# Designing a minibinder against ribosomal protein uL29

The target was large ribosomal subunit protein uL29 from Orientia tsutsugamushi.

Target sequence: MNEFKKYSDLCNIELQGLRDLLLRYKKKLFNDRFQNSVDVVNSVKNFGCLKKKIAQISTEILQRTIKKNEEEK

Starting binder: SEEIERILEEVFREAGLSEELQRLITEVVRAAQNGEDPEDPAEQAAEFFSNESDEEVEAYIDAIFRLVDRLEAASS

In silico complex, binder last:
Amino acid sequence: MNEFKKYSDLCNIELQGLRDLLLRYKKKLFNDRFQNSVDVVNSVKNFGCLKKKIAQISTEILQRTIKKNEEEK
Amino acid sequence: SEEIERILEEVFREAGLSEELQRLITEVVRAAQNGEDPEDPAEQAAEFFSNESDEEVEAYIDAIFRLVDRLEAASS
Repeated sequence: MNEFKKYSDLCNIELQGLRDLLLRYKKKLFNDRFQNSVDVVNSVKNFGCLKKKIAQISTEILQRTIKKNEEEK
Repeated sequence: SEEIERILEEVFREAGLSEELQRLITEVVRAAQNGEDPEDPAEQAAEFFSNESDEEVEAYIDAIFRLVDRLEAASS
């Protein structure tokens, strides 16, 4: 699984790649929640990180969609 | 522009997002329209979600993709 460290790292990924990456992170969040219901400390730390990455990917997808819309006008 | 602002209002009405999330999404949209880097509002949204429930995160993602769908429909 390819990871990124900060929002600006997403700029080189195509829109379909961003959608695929989003699905991979959503799947990981779901799996970690299911597997780590007993290990509270690791669950909390991993959820925060995964939630941040999901938010960043979603935001970049929106940005790309707006820019594409503006360029096609 | 007015078209994007109308789409934002419609989606915000449907998604039931907090005022903070609505403001952050609006800032990302305006940065993208102006050719600016939306990194600051994007990072603020990420920090907001670190302390929120999975339901709030899903609501944000749902609102984003409602916006994406409508923007793509408007451009076709």

Every structure and outcome here came from a model's prediction, not from an experiment.

## Candidate 1: A32G and E36P

With A32G in helix 2 and E36P in a loop, the binder was predicted to grip the target about the same. A32 had rested against target Q63 and I66, which glycine, lacking a side chain, only grazed. Position 36 made no lasting contact in either form. The starting binder remained the working design.

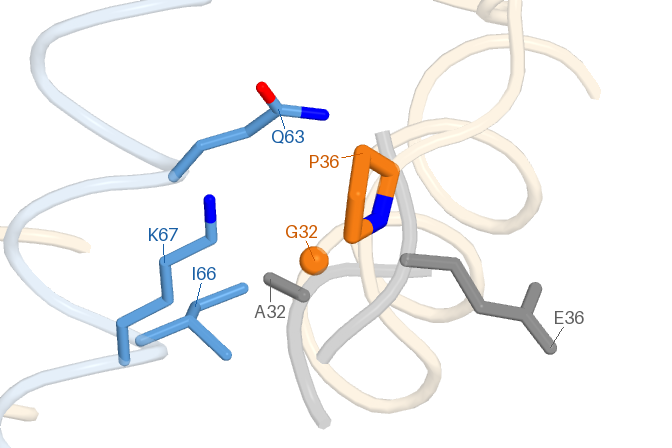
A32G and E36P with target Q63, I66 and K67; close-ups show old side chains in gray, new ones in orange and target residues in blue. Dashes in these pictures mark polar contacts in a single prediction; the text goes by what most predictions agree on, which may be fewer bonds.

## Candidate 2: E43Q and Y60L

For the variant with E43Q in helix 3 and Y60L in helix 4, predicted binding strength persisted. E43's hydrogen bond to target Q56 disappeared, as did Y60's to T59, while leucine settled against target S58. Either those bonds mattered little or new packing compensated. Neither replacement was kept.

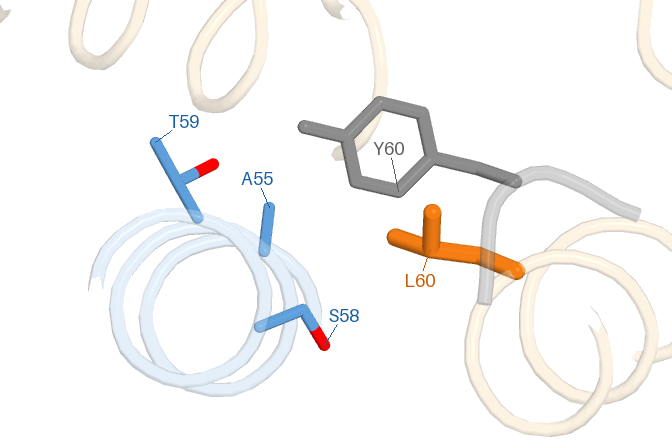
Y60L with target A55, S58 and T59.

## Candidate 3: E39F and L67M

E39F in helix 3 with L67M in helix 4 was likely a wash. Phenylalanine met target Y7, as glutamate had, and methionine took over leucine's contact with target L62. Neither reached a new partner, and both were set aside.

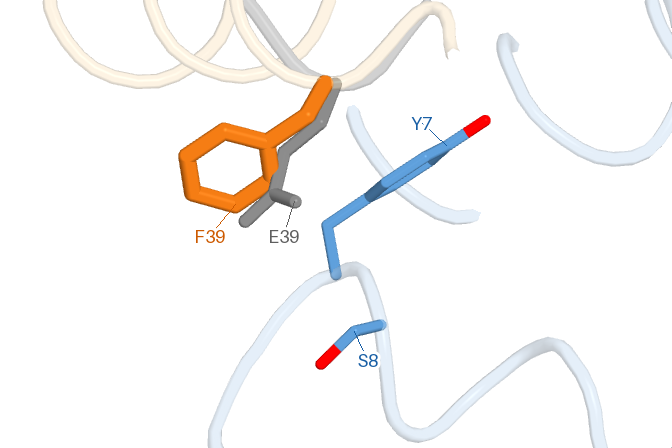
E39F with target Y7 and S8.

## Candidate 4: E58A and L67F

E58A and L67F, both in helix 4, left a stronger predicted binder, which became the working design. L67 had touched target L62, whereas the larger phenylalanine spanned L62 and I66. Binder I4 and I25 joined that hydrophobic patch, although binder E72 lost its salt bridge to target R19.

Position 58 had no steady contact before or after. Fuller coverage of the patch was a plausible explanation, but the replacements were not tested separately.

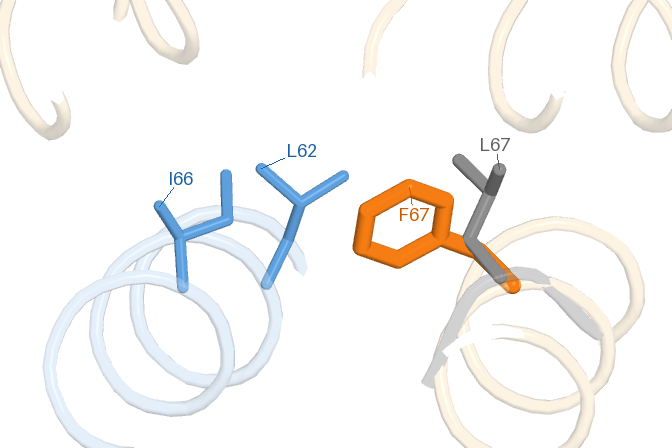
L67F with target L62 and I66.

## Candidate 5: Q33L and E43D

In the predictions, Q33L in helix 2 with E43D in helix 3 appeared neutral. Leucine leaned on target I66 and E70, which glutamine had only brushed. The shorter aspartate lost E43's hydrogen bonds to target Q56 and the Y7 backbone. Gain and loss may have cancelled, and the pair was dropped.

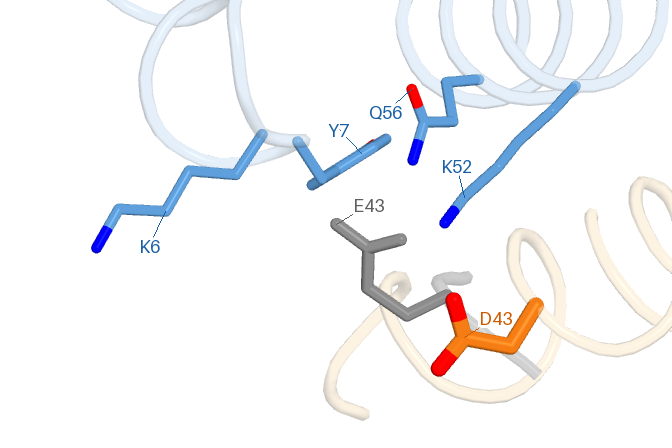
E43D with target K6, Y7, K52 and Q56.

## Candidate 6: E52Q and I64V

The E52Q and I64V variant was expected to bind as well as the working design, which stayed in place. Loop position 52 kept its hydrogen bond to target K51, a backbone interaction that needed no negative charge. In helix 4, valine preserved isoleucine's contacts with target S58 and L62 and also touched I61.

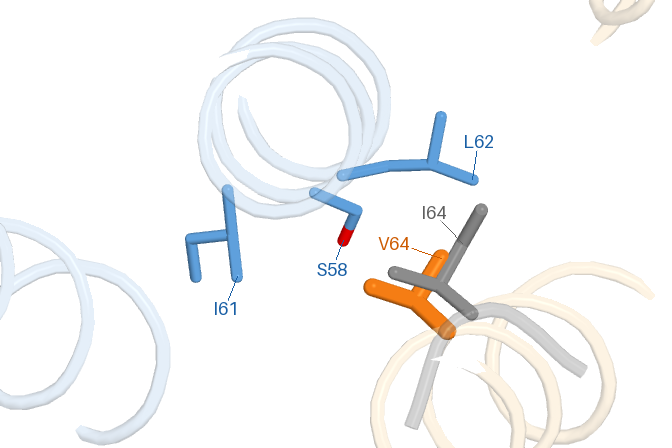
I64V with target S58, I61 and L62.

## Candidate 7: S50L and S75T

With S50L in helix 3 and S75T in helix 4, the modelled grip was about the same. Leucine sat more fully against target G48, and threonine kept serine's hydrogen bond to target N69 while reaching E72. Losses elsewhere, including binder L71's contact with target I66, may have offset these additions. Neither was adopted.

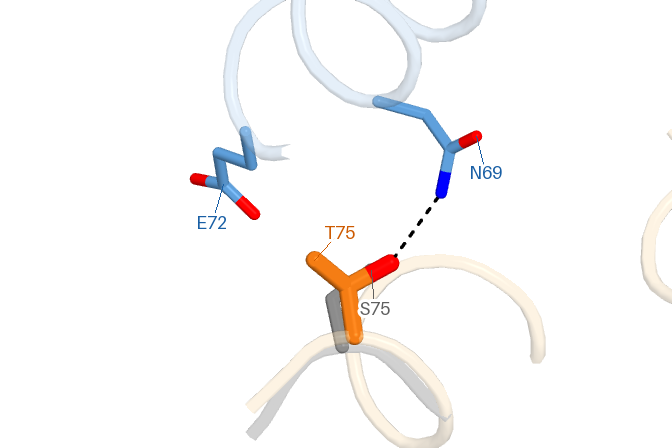
S75T with target N69 and E72, the old binder laid onto the new pose.

## Candidate 8: Y60H and F67Y

For the Y60H and F67Y variant, predicted binding strength shrank, and both helix 4 replacements were rejected. Y60 had lain against target A55 and S58 and hydrogen-bonded to T59, whereas histidine offered only a hydrogen bond to S58. Tyrosine at 67 kept target L62 but lost I66. Reduced packing from more polar rings may have been the cost, though neither could be blamed alone.

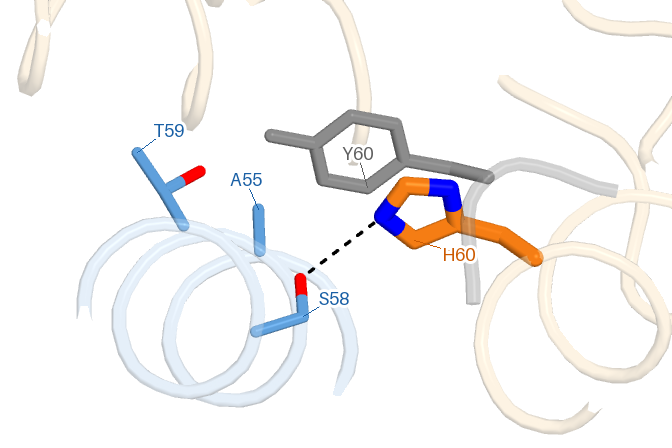
Y60H with target A55, S58 and T59.

## Candidate 9: I64E and V68Y

I64E with V68Y, both in helix 4, was likely a setback. Glutamate hydrogen-bonded to target S58 but gave up isoleucine's contact with L62. Tyrosine extended valine's reach from target T65 to I61 and L62. Placing a charge beside a hydrophobic patch may have outweighed that gain, or the bulky ring may have fitted poorly. Both were discarded.

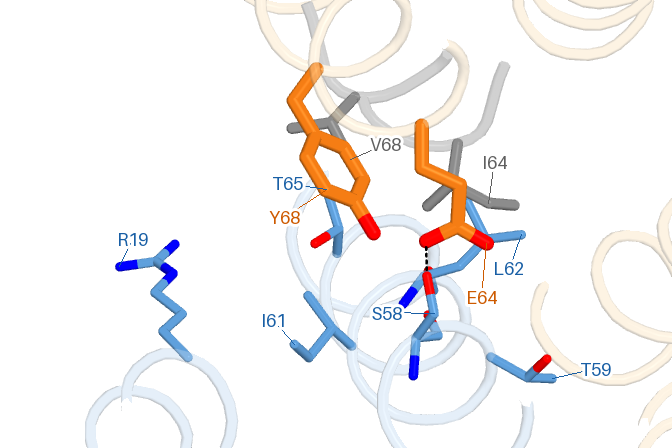
V68Y and I64E with target R19, S58, T59, I61, L62 and T65.

## Candidate 10: P41I and S75M

P41I in helix 3 and S75M in helix 4 left the binder stronger in the predictions, and both entered the working design. Methionine traded serine's hydrogen bond to target N69 for packing along K68 and N69. Isoleucine just grazed target T59, where proline had made no steady contact.

Methionine can lie along the nonpolar stem of a lysine, and removing proline can steady a helix. Either effect could have contributed.

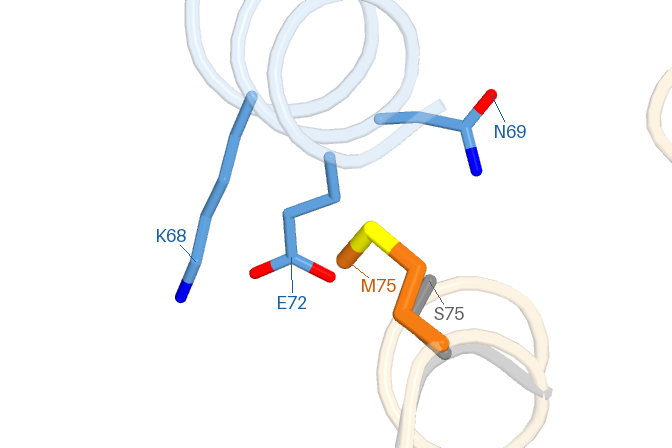
S75M with target K68, N69 and E72, the old binder laid onto the new pose.

## Candidate 11: A58D and M75R

As modelled, A58D and M75R in helix 4 appeared neutral. Aspartate exchanged the contact A58 had by then made with target F30 for a salt bridge to K26. Arginine paired with target E72 but sat near the likewise positive K68. Salt bridges compete with water, which may explain the lack of gain. The working design was unchanged.

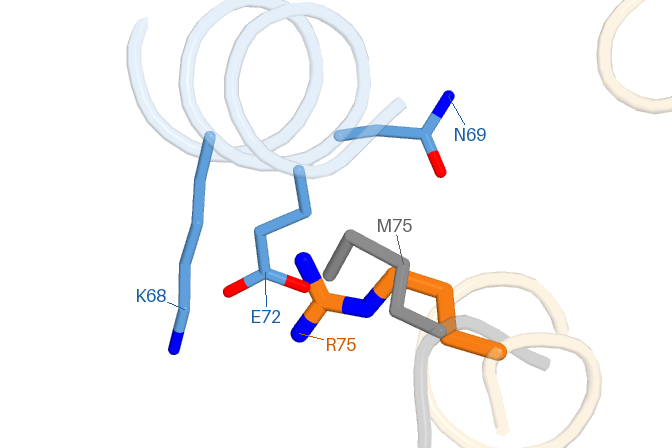
M75R with target K68, N69 and E72.

## Candidate 12: A32I and D54A

The A32I and D54A variant was expected to bind more tightly than the working design, and took its place. In helix 2, isoleucine kept alanine's contacts with target Q63 and I66, reached L62 and gained a backbone hydrogen bond to K67. In helix 4, position 54 gave up a salt bridge to target K51 and nestled against L29, F30 and F47. Neighbouring binder E55 also met target F30.

Better hydrophobic coverage at separate patches probably helped, though each replacement's share was unknown.

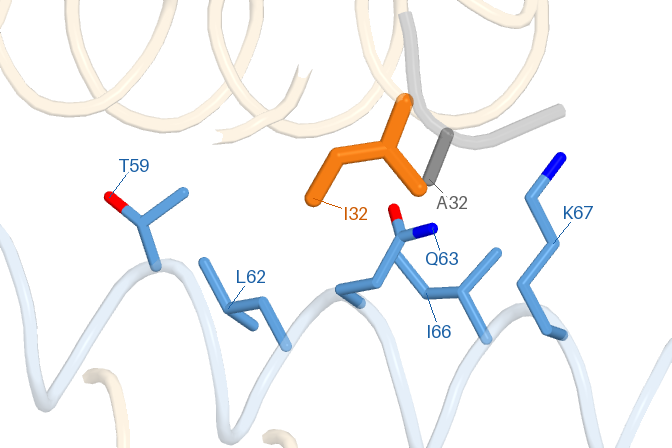
A32I with target T59, L62, Q63, I66 and K67.

## Candidate 13: F65Q and F67Y

With F65Q and F67Y in helix 4, the predicted grip was about the same, and neither was kept. Glutamine swapped the ring's packing against target R19, L22 and L23 for hydrogen bonding to R19. Tyrosine again lost target I66. Its tolerance here hinted that Y60H had hurt candidate 8, although the surrounding design differed.

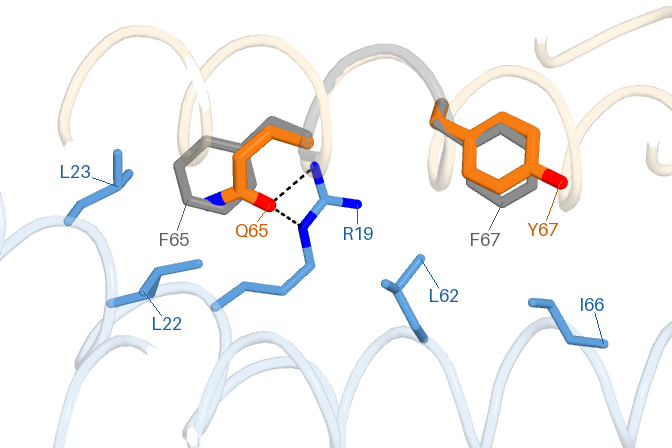
F65Q and F67Y with target R19, L22, L23, L62 and I66.

## Candidate 14: E20A and E72M

For the E20A and E72M variant, computed binding strength held steady. Position 20 in helix 2 had no lasting contact either way. In helix 4, methionine lay against target L15, which glutamate had only skimmed, but this apparently added little. Both were passed over.

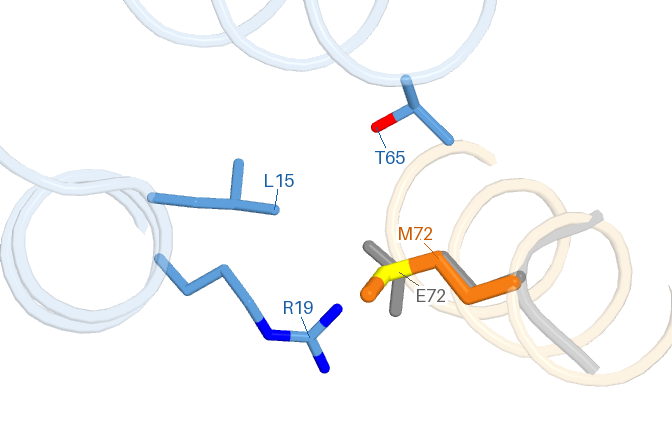
E72M with target L15, R19 and T65.

## Candidate 15: A54S and E55R

A54S with E55R, early in helix 4, was likely a wash and was not retained. Serine kept target F30 and F47 but lost L29. Arginine gave up glutamate's salt bridge to target R33 and only brushed F30. The contacts did not explain why these losses were tolerated.

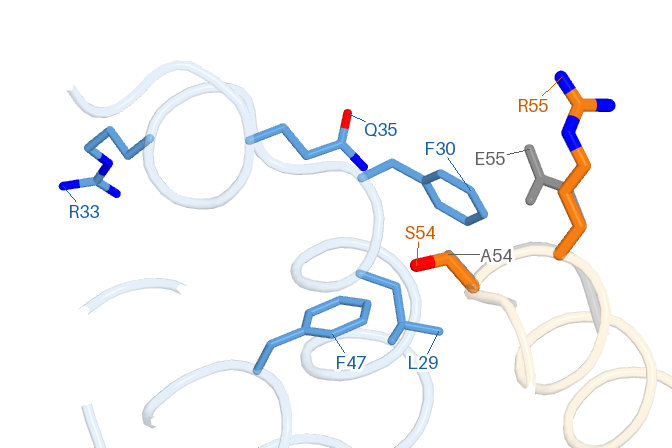
A54S and E55R with target L29, F30, R33, Q35 and F47.

## Candidate 16: I41V and I64V

I41V in helix 3 and I64V in helix 4 left an equally good predicted binder. The valines maintained the isoleucines' contacts, with target T59 for position 41 and target S58 and L62 for position 64. Smaller branched hydrophobic side chains seemed sufficient, but the working design kept its isoleucines.

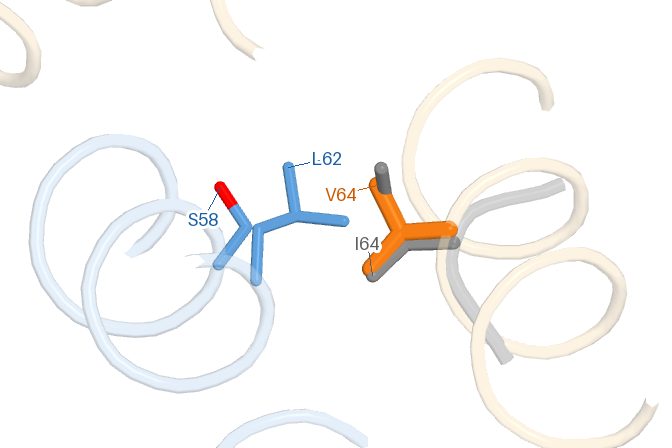
I64V with target S58 and L62.

## Candidate 17: E52Q and A54M

In the predictions, E52Q and A54M appeared neutral and went no further. The loop's backbone hydrogen bond to target K51 survived again. Methionine kept target L29 but exchanged F30 and F47 for R33, suggesting that a longer side chain at 54 could find other partners.

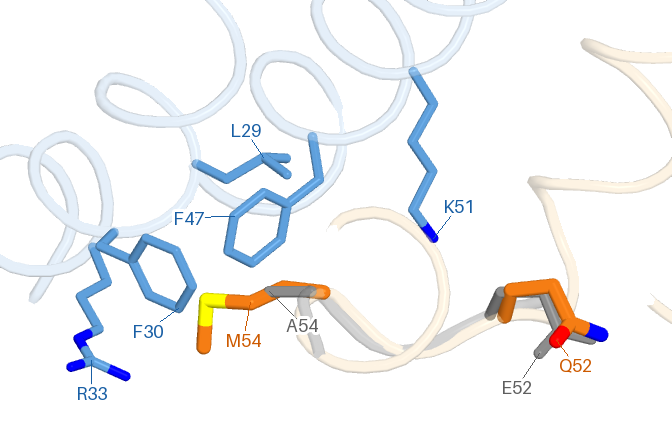
A54M and E52Q with target L29, F30, R33, F47 and K51.

## Candidate 18: A54L and A58Y

The A54L and A58Y variant was expected to bind as well as the working design. Leucine retained target L29 and F47 and traded F30 for R33. Tyrosine, a helical turn away, retained target F30 and traded K26 for L29. The added bulk seemed merely to redistribute contacts and was not kept.

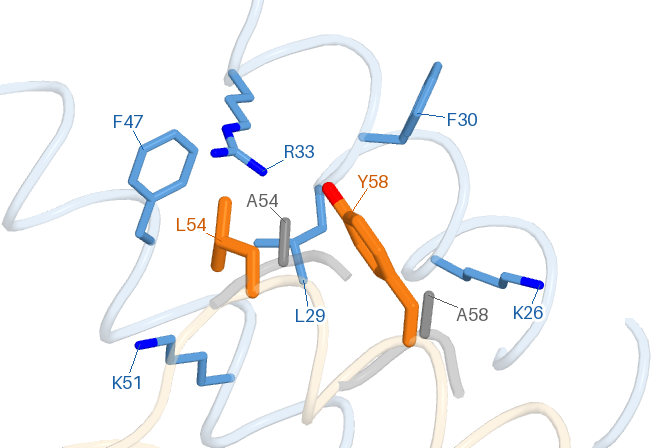
A54L and A58Y with target K26, L29, F30, R33, F47 and K51.

## Candidate 19: V68T and M75Q

With V68T and M75Q in helix 4, the computed grip stayed about the same. Threonine, shaped much like valine, preserved contact with target I61 and T65 and added a hydrogen bond to R19. Glutamine lay along target K68 and N69 but lost E72. Similar shapes may have sufficed, and neither replacement was adopted.

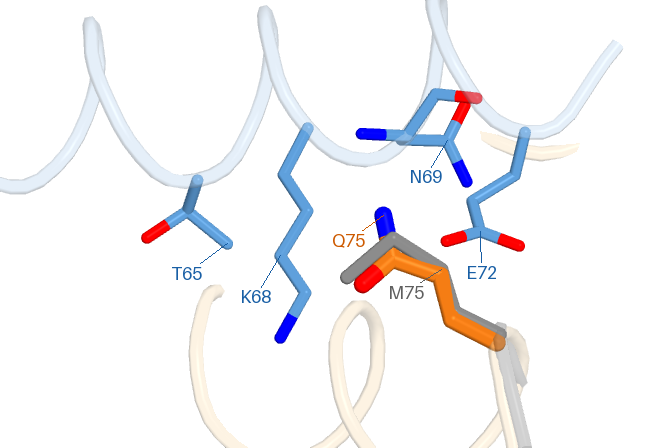
M75Q with target T65, K68, N69 and E72.

## The final design

Candidate 12 was the best overall, predicted to be far better than the start, with a confidently modelled interface. It carried A32I, P41I, D54A, E58A, L67F and S75M.

Final binder: SEEIERILEEVFREAGLSEELQRLITEVVRAIQNGEDPEDIAEQAAEFFSNESAEEVAAYIDAIFRFVDRLEAAMS

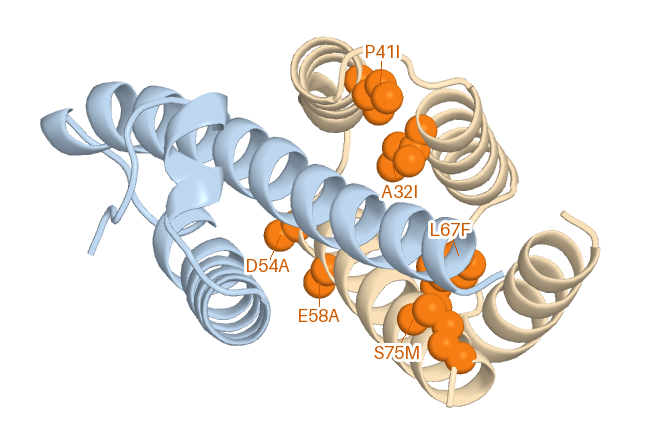
The final complex, with the target pale blue, the binder pale orange and side chains that differ from the start as orange spheres.

## What this target wants from a binder

The predictions favored hydrophobic coverage of target L62 and I66, supplied by binder I32 and F67 with V29, I64 and L71. At the patch formed by target L29, F30 and F47, they favored an uncharged binder residue at 54, where serine, methionine and leucine variants all matched alanine. A branched hydrophobic residue at binder 41 suited target T59, and a long side chain at binder 75 suited target K68 and N69. Because replacements came in pairs, these preferences were inferences.

Binder F49, V57 and I61 covered target I54, while binder E55, D62 and D69 paired with target R33, K26 and R19, respectively. Individual salt bridges and hydrogen bonds often seemed dispensable, however, and adding them was no reliable route to a gain.

The combinations to avoid were a charge at binder 64 with a bulky ring at 68, and histidine at 60 with tyrosine at 67. Overall, the predictions favored extending nonpolar contact while preserving the packing around target L62.